The starting design is an 83-residue minibinder modelled against a DUF2007 domain-containing protein from Paenibacillus, possibly just one domain of that protein.

Target: MFKDRDKAIVRFSGEKEALRAVSSLLVDREVDFVFHKDKGGYLRTIDMLERKAWIALHKELAEKHPALEIKLW

Starting design: DEEFYIGFFRKVLRELESGDLDQVKSYIIELVDKADDDLGREIAKAFIRKLMRVVKRLINEDNSKELRELYRFLKKKLEKLEQ

Folding the sequences together gives this model.
Amino acid sequence: MFKDRDKAIVRFSGEKEALRAVSSLLVDREVDFVFHKDKGGYLRTIDMLERKAWIALHKELAEKHPALEIKLW
Amino acid sequence: DEEFYIGFFRKVLRELESGDLDQVKSYIIELVDKADDDLGREIAKAFIRKLMRVVKRLINEDNSKELRELYRFLKKKLEKLEQ
């Protein structure tokens, strides 16, 4: 599944501050997403992001939010 | 799937560019209605602030009554979220 694509739906989970930072960045980059409030909350992109794009997002955020988790669909 | 909050900025921008301002307002109403926790409110505020900047730019290019009304609507919703 993950081998077949350079693009993925990306899910972000972590602390409240981390998710706020992710949401601000996604809005600024005009990436559409869904925020699910259940289970402590997580953000899921609606658009598939290219591999370079989600790697860059995670890299930028991981310095300040090391507990931020990223999962690919 | 039950309690979610949607950042549809590109979709809303397309509706704004097509002139379907009622659809833009409908998206914002839903966004604000779903924003009932701290993080959801912060997401909604960031979204509305960005959209207000785009609408302001459009007003400077074509000062239509409908765009001015939309800007005031957005400002009102943002103020409600900041309470």

The binder's short strand meets a target strand, with binder Gly7 hydrogen-bonded backbone to backbone with target Phe33. Just beyond, binder Phe8, Phe9 and Arg10 sit against the target's loops around Glu30, Asp32, Ile46 and Asp47. The binder's third helix lays Leu39 and Ile43 across a target helix and strand, flanked by salt bridges from its Asp38 and Lys50.

The structures and binding effects described here may be plausible, but all are computed and none is measured. Each variant changes the binder and is compared with the working design, the best one so far.

## Variant 1

Q: What does Tyr5→Ile + Leu39→Glu do?

A: The variant is a poorer predicted binder, with no reliable pose. Tyr5, in the binder's strand, only grazed target Val34, whereas Leu39 packed against target Leu19, Arg20 and Phe35. A carboxylate in that largely hydrophobic patch is the likelier problem, though the substitutions are not separated.

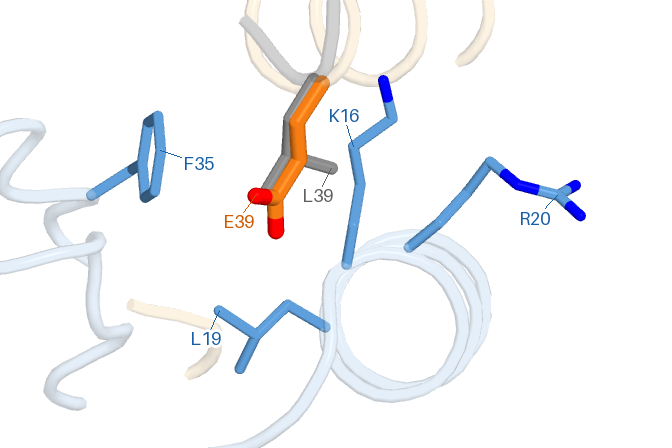
Leu39→Glu near target Lys16, Leu19, Arg20 and Phe35, laid onto the earlier pose, with the old side chain gray, the new one orange and target residues blue. Each close-up shows one of several predicted models, with close polar atoms joined by dashes; the text follows the consensus of the predictions, so the two can differ.

## Variant 2

Q: How does Arg10→Asn + Leu39→Trp fare?

A: It ranks worse, and its placement is uncertain. Asn cannot keep the salt bridge that Arg10, in the first helix, made with target Asp47. Trp is hydrophobic but may be too bulky for Leu39's space. Either could be responsible.

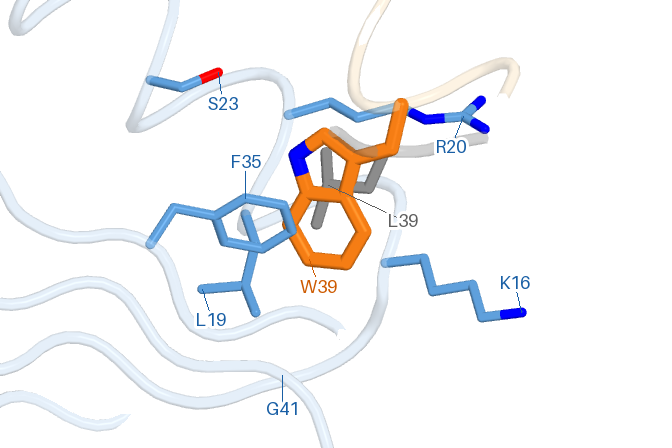
Leu39→Trp among target Lys16, Leu19, Arg20, Ser23, Phe35 and Gly41.

## Variant 3

Q: What follows from Gly7→Phe + Val54→Ile?

A: The predicted effect is positive. Phe7 keeps the backbone hydrogen bond to target Phe33 and adds packing against that residue, which glycine has no side chain to supply. Ile54, in the third helix, just brushes target Glu30. Elsewhere, binder Leu13 now packs on target Glu30, and binder Glu2 no longer sits near the like-charged target Asp38. The aromatic contact is a plausible cause, but is not isolated. Both substitutions enter the working design.

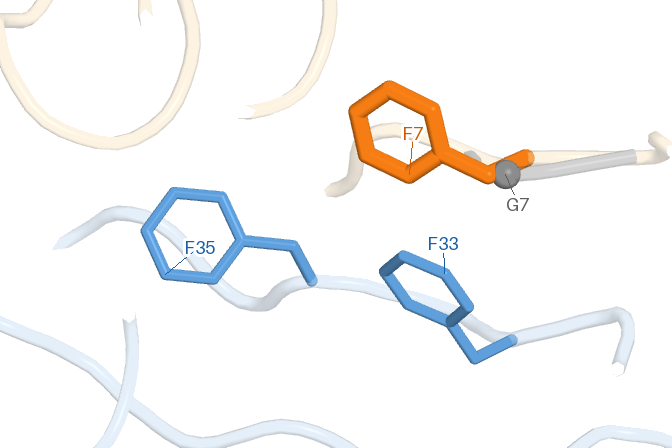
Gly7→Phe beside target Phe33 and Phe35.

## Variant 4

Q: What happens with Asp37→Glu + Leu39→Gln?

A: This variant ranks far worse and has no dependable pose. Asp37, in a binder loop, only skimmed target Phe35 and Lys37, and Glu keeps its charge. Suspicion falls more on Gln39, a polar amide replacing leucine's hydrophobic packing.

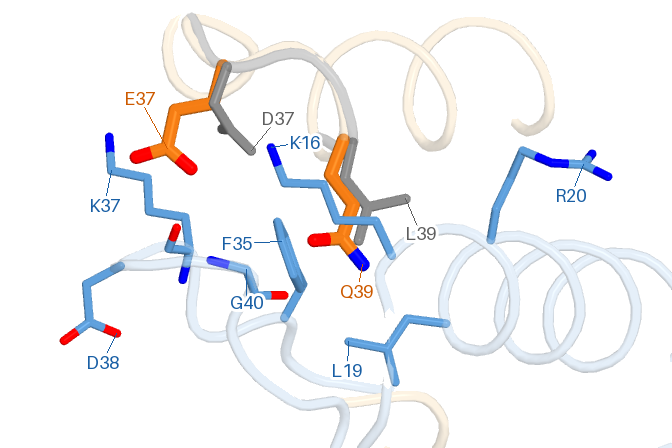
Leu39→Gln + Asp37→Glu laid onto the earlier pose, near target Leu19, Arg20, Phe35 and Lys37.

## Variant 5

Q: What is the effect of Tyr5→Ile + Leu13→Lys?

A: The result is a far better predicted binder. In the working design, Tyr5 had a backbone hydrogen bond to target Phe35 and packed on target Phe35 and Lys37. Ile5, a β-branched residue suited to strands, keeps the bond and the Lys37 contact. In the first helix, Lys13 packs on target Glu30 as leucine did and adds a salt bridge to it.

Binder Lys34 also gains a backbone hydrogen bond to target Lys37, and binder Glu42 a salt bridge to target Arg20. The substitutions share the credit and are carried forward. Ile5's presence here further suggests that Glu39 was the trouble in variant 1.

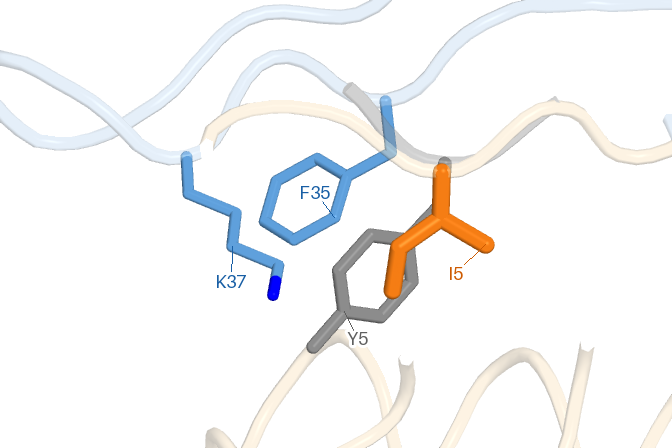
Tyr5→Ile next to target Phe35 and Lys37.

## Variant 6

Q: How does Phe7→Gln + Asp38→Tyr compare?

A: It ranks far worse, with no trustworthy pose. Phe7 was packing on target Phe33 and Phe35, and Asp38 formed a salt bridge with target Lys16. Removing the aromatic ring, the charge or both could explain the drop.

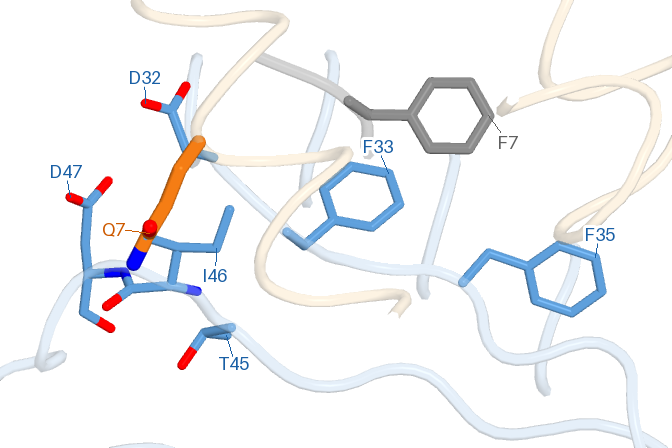
Phe7→Gln laid onto the earlier pose, near target Asp32, Phe33, Phe35 and Ile46.

## Variant 7

Q: What does Asp36→Asn + Ile43→Gly do?

A: The predicted effect is strongly negative, and the pose is unresolved. Asn lacks the charge that paired loop residue Asp36 with target Lys37. Gly removes the side chain that packed on target Ser23, Phe33 and Phe35, and may also loosen the binder's third helix.

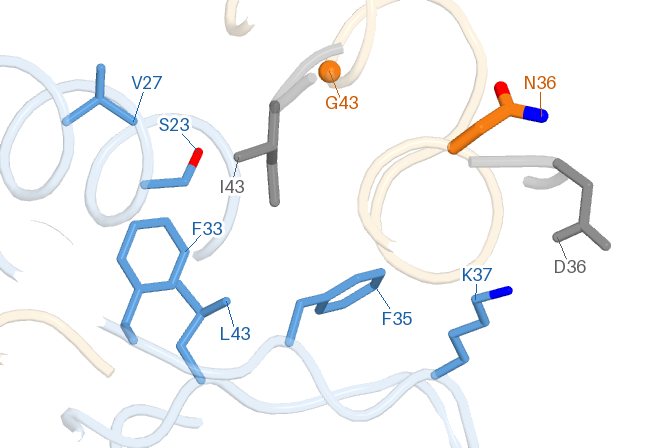
Ile43→Gly + Asp36→Asn laid onto the earlier pose, near target Ser23, Phe33, Phe35 and Lys37.

## Variant 8

Q: Where does Asp36→Trp + Asp38→Glu rank?

A: It ranks far worse, without a credible placement. Trp36 cannot form a salt bridge with target Lys37, while Glu38 keeps the charge that faced target Lys16 but on a longer side chain. Losing the acid at position 36 is a plausible link with variant 7, though neither tests it alone.

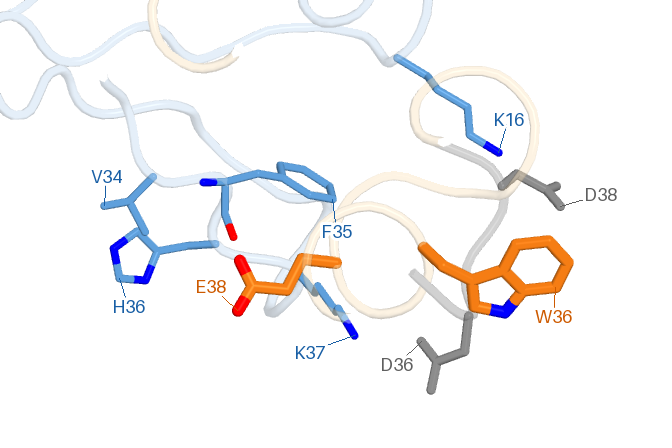
Asp38→Glu + Asp36→Trp laid onto the earlier pose, near target Lys16, Phe35, His36 and Lys37.

## Variant 9

Q: What happens with Lys34→Ala?

A: Predicted binding is about the same, so the working design stays. This second-helix position hydrogen-bonds to target Lys37 through its backbone, which alanine does too. The lysine side chain appears dispensable.

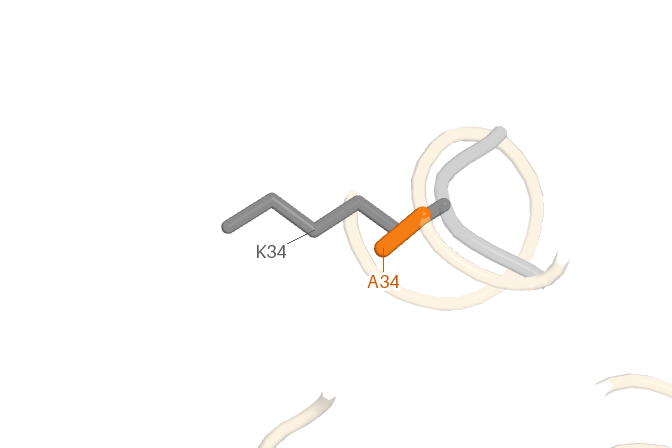
Lys34→Ala, with no target residue close enough to be drawn.

## Variant 10

Q: How does Arg10→Tyr + Lys50→Ile fare?

A: It is a far poorer predicted binder. Tyr10 keeps the backbone hydrogen bond to target Asp32 but loses the salt bridge to target Asp47. Lys50 packed along target Val27, Asp28 and Glu30, hydrogen-bonding to the Asp28 backbone and pairing with the Glu30 charge; Ile50 retains only the Val27 packing. Binder Phe8 also stops packing on target Asp32. This acidic stretch of the target seems to prefer positive partners.

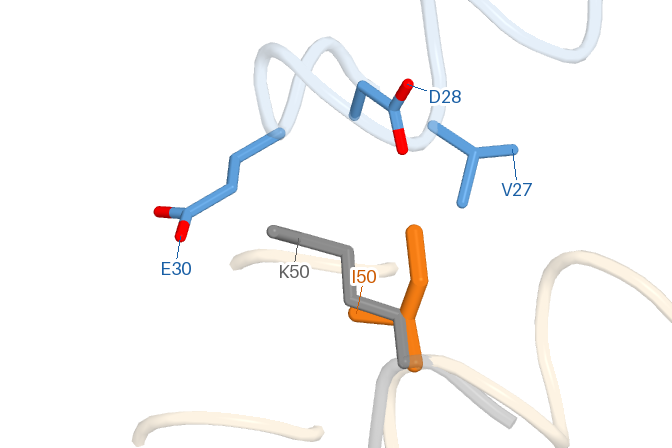
Lys50→Ile facing target Val27, Asp28 and Glu30.

## Variant 11

Q: What follows from Phe4→Ile?

A: The ranking hardly moves, and Phe4 is retained. In the working design this strand residue packs on target Val34 and His36, and isoleucine does likewise. Hydrophobic bulk seems sufficient here, with or without a ring.

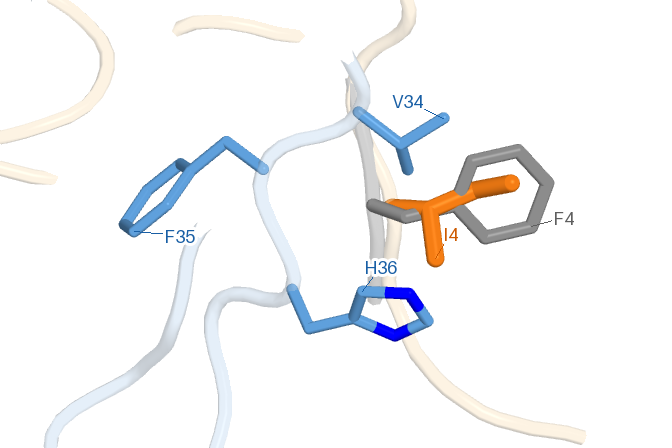
Phe4→Ile against target Val34, Phe35 and His36.

## Variant 12

Q: What is the effect of Glu2→Gln + Glu42→Lys?

A: The predicted effect is strongly negative. Gln2 loses the backbone hydrogen bond that Glu2 made to target Lys37. Reversing the charge at position 42 trades the salt bridge with target Arg20 for one with target Asp28, plus a hydrogen bond to target Ser24. Meanwhile, binder Ile5 stops packing on target Lys37, binder Lys13 stops packing on target Glu30, and binder Lys50 loses its salt bridge there. The new contacts may come at the cost of shifting the binder.

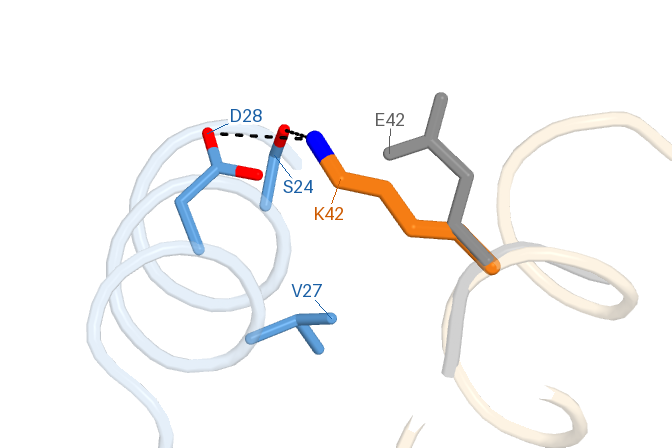
Glu42→Lys near target Ser24, Val27 and Asp28, with the old binder laid onto the new pose.

## Variant 13

Q: How does Glu3→His compare?

A: The predicted effect is neutral, and the substitution is not kept. Either residue in this loop makes a backbone-to-backbone hydrogen bond with target Lys37. Binder Glu42 loses its salt bridge to target Arg20 at no evident cost, suggesting that this pairing is optional.

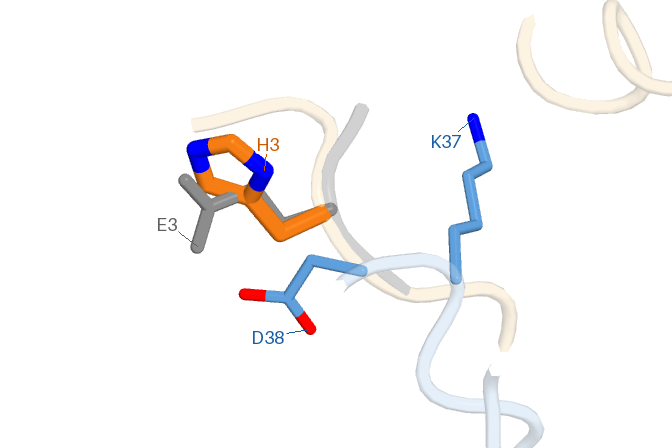
Glu3→His near target Lys37 and Asp38.

## Variant 14

Q: What does Glu15→Trp do?

A: It gives a better predicted binder and becomes the working design. Neither residue at this first-helix position touches the target steadily. Elsewhere, binder Phe9 gains packing on target Val27, and binder Arg10 a salt bridge to target Asp32. Binder Phe7 stops packing on target Phe35, binder Lys13 stops packing on target Glu30, and binder Glu42 lets go of target Arg20. The effect may be indirect; the contacts do not clearly explain it.

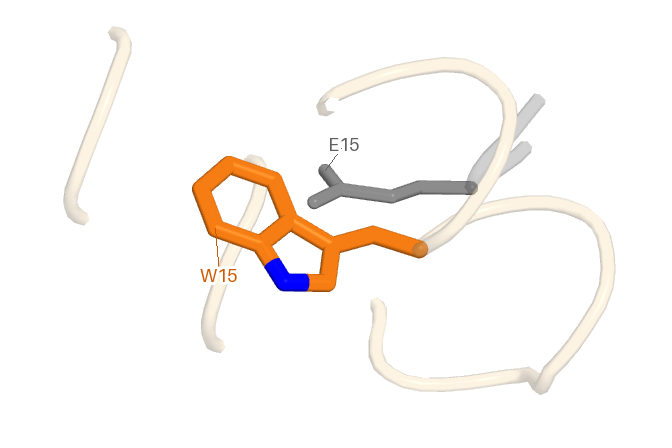
Glu15→Trp, with no target residue near enough to be drawn.

## Variant 15

Q: Where does Phe7→Tyr + Phe47→Thr rank?

A: It ranks far worse. Tyr7 loses both the backbone bond and the packing with target Phe33, and only grazes target Asp32 and Ile46. Position 47, in the third helix, brushes target Val27 before and after. Binder Ala46 gains packing on that valine, while binder Phe9 and Lys50 lose theirs. The added hydroxyl may fit poorly, or removing Phe47 may disturb the binder's own packing.

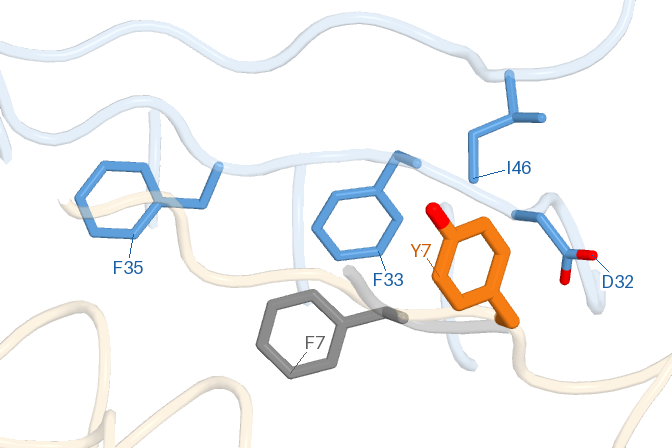
Phe7→Tyr among target Asp32, Phe33, Phe35 and Ile46.

## Variant 16

Q: What happens with Ile5→Tyr + Phe8→Arg?

A: The predicted effect is negative. Tyr5 keeps the backbone bond to target Phe35 but packs on that residue instead of target Lys37, and binder Lys34 loses its hydrogen bond to that lysine. In the loop, Arg8 still touches target Ile46 but loses phenylalanine's packing on target Asp32, with no salt bridge in return. Either substitution may contribute.

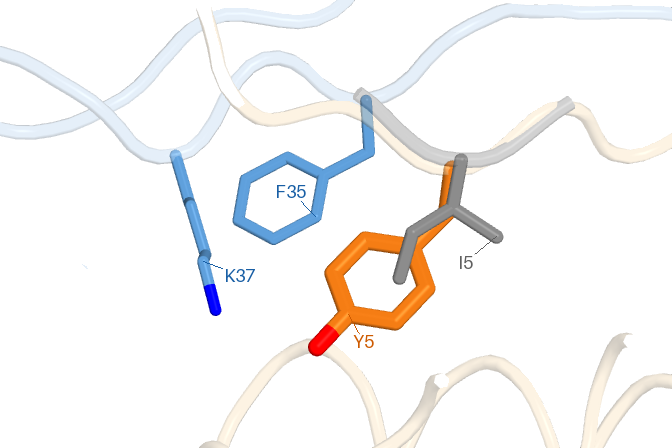
Ile5→Tyr beside target Phe35 and Lys37.

## Variant 17

Q: How does Phe9→Arg + Arg10→Lys fare?

A: This is a poorer predicted binder. Arg9 gains a salt bridge to target Asp47 but gives up packing on target Val27. Lys10 still pairs with target Asp47 and now packs on target Ile46, but loses the salt bridge to target Asp32. Both keep their backbone bonds to target Asp32, while contacts rearrange around binder Glu3 and Phe4. Extra positive charge apparently does not make up for what is lost.

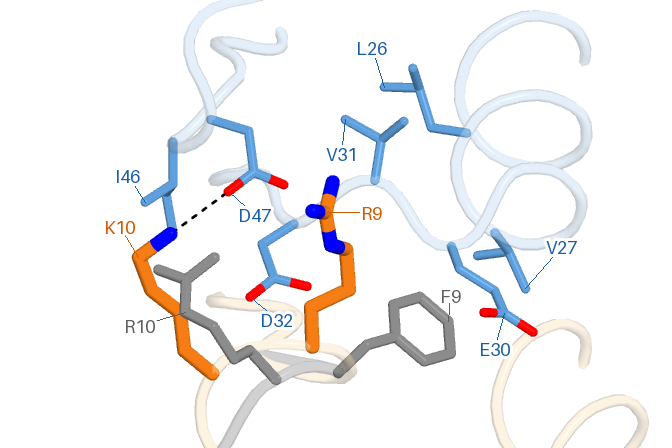
Phe9→Arg + Arg10→Lys near target Val27, Glu30, Asp32, Ile46 and Asp47.

## What this target wants

The best design overall is variant 14, which carries Tyr5→Ile + Gly7→Phe + Leu13→Lys + Glu15→Trp + Val54→Ile. It is a far better predicted binder than the start, with a confidently modelled interface.

Final design: DEEFIIFFFRKVKRWLESGDLDQVKSYIIELVDKADDDLGREIAKAFIRKLMRIVKRLINEDNSKELRELYRFLKKKLEKLEQ

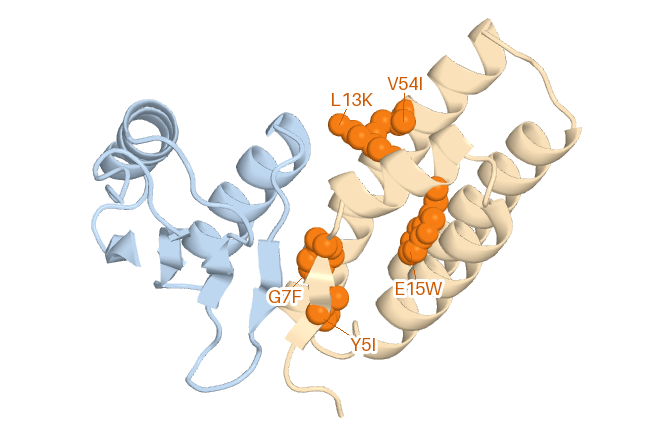
The whole final complex, with the target pale blue, the binder pale orange and side chains that differ from the start as orange spheres.

The predictions favor a binder strand paired with the backbone of target Phe33 and Phe35, with Ile at position 5 and Phe at 7, followed by aromatic Phe8 and Phe9. From the third helix, they favor medium-sized hydrophobic side chains, Leu39 and Ile43, over target Leu19, Phe33 and Phe35.

Around this core, they favor complementary charges: binder Arg10 toward target Asp32 and Asp47, binder Lys13 and Lys50 toward target Glu30, and an acid at binder position 36 toward target Lys37. Binder positions 3, 4 and 34 tolerate the replacements tried, and Trp15 helps without steady contact.

The predictions argue against polar or oversized residues at binder position 39, Gly at 43, Gln or Tyr at 7, Lys at 42, and removing the charges at 10, 36, 38 or 50. These cautions all come from paired substitutions, so each is an inference about which change did the harm.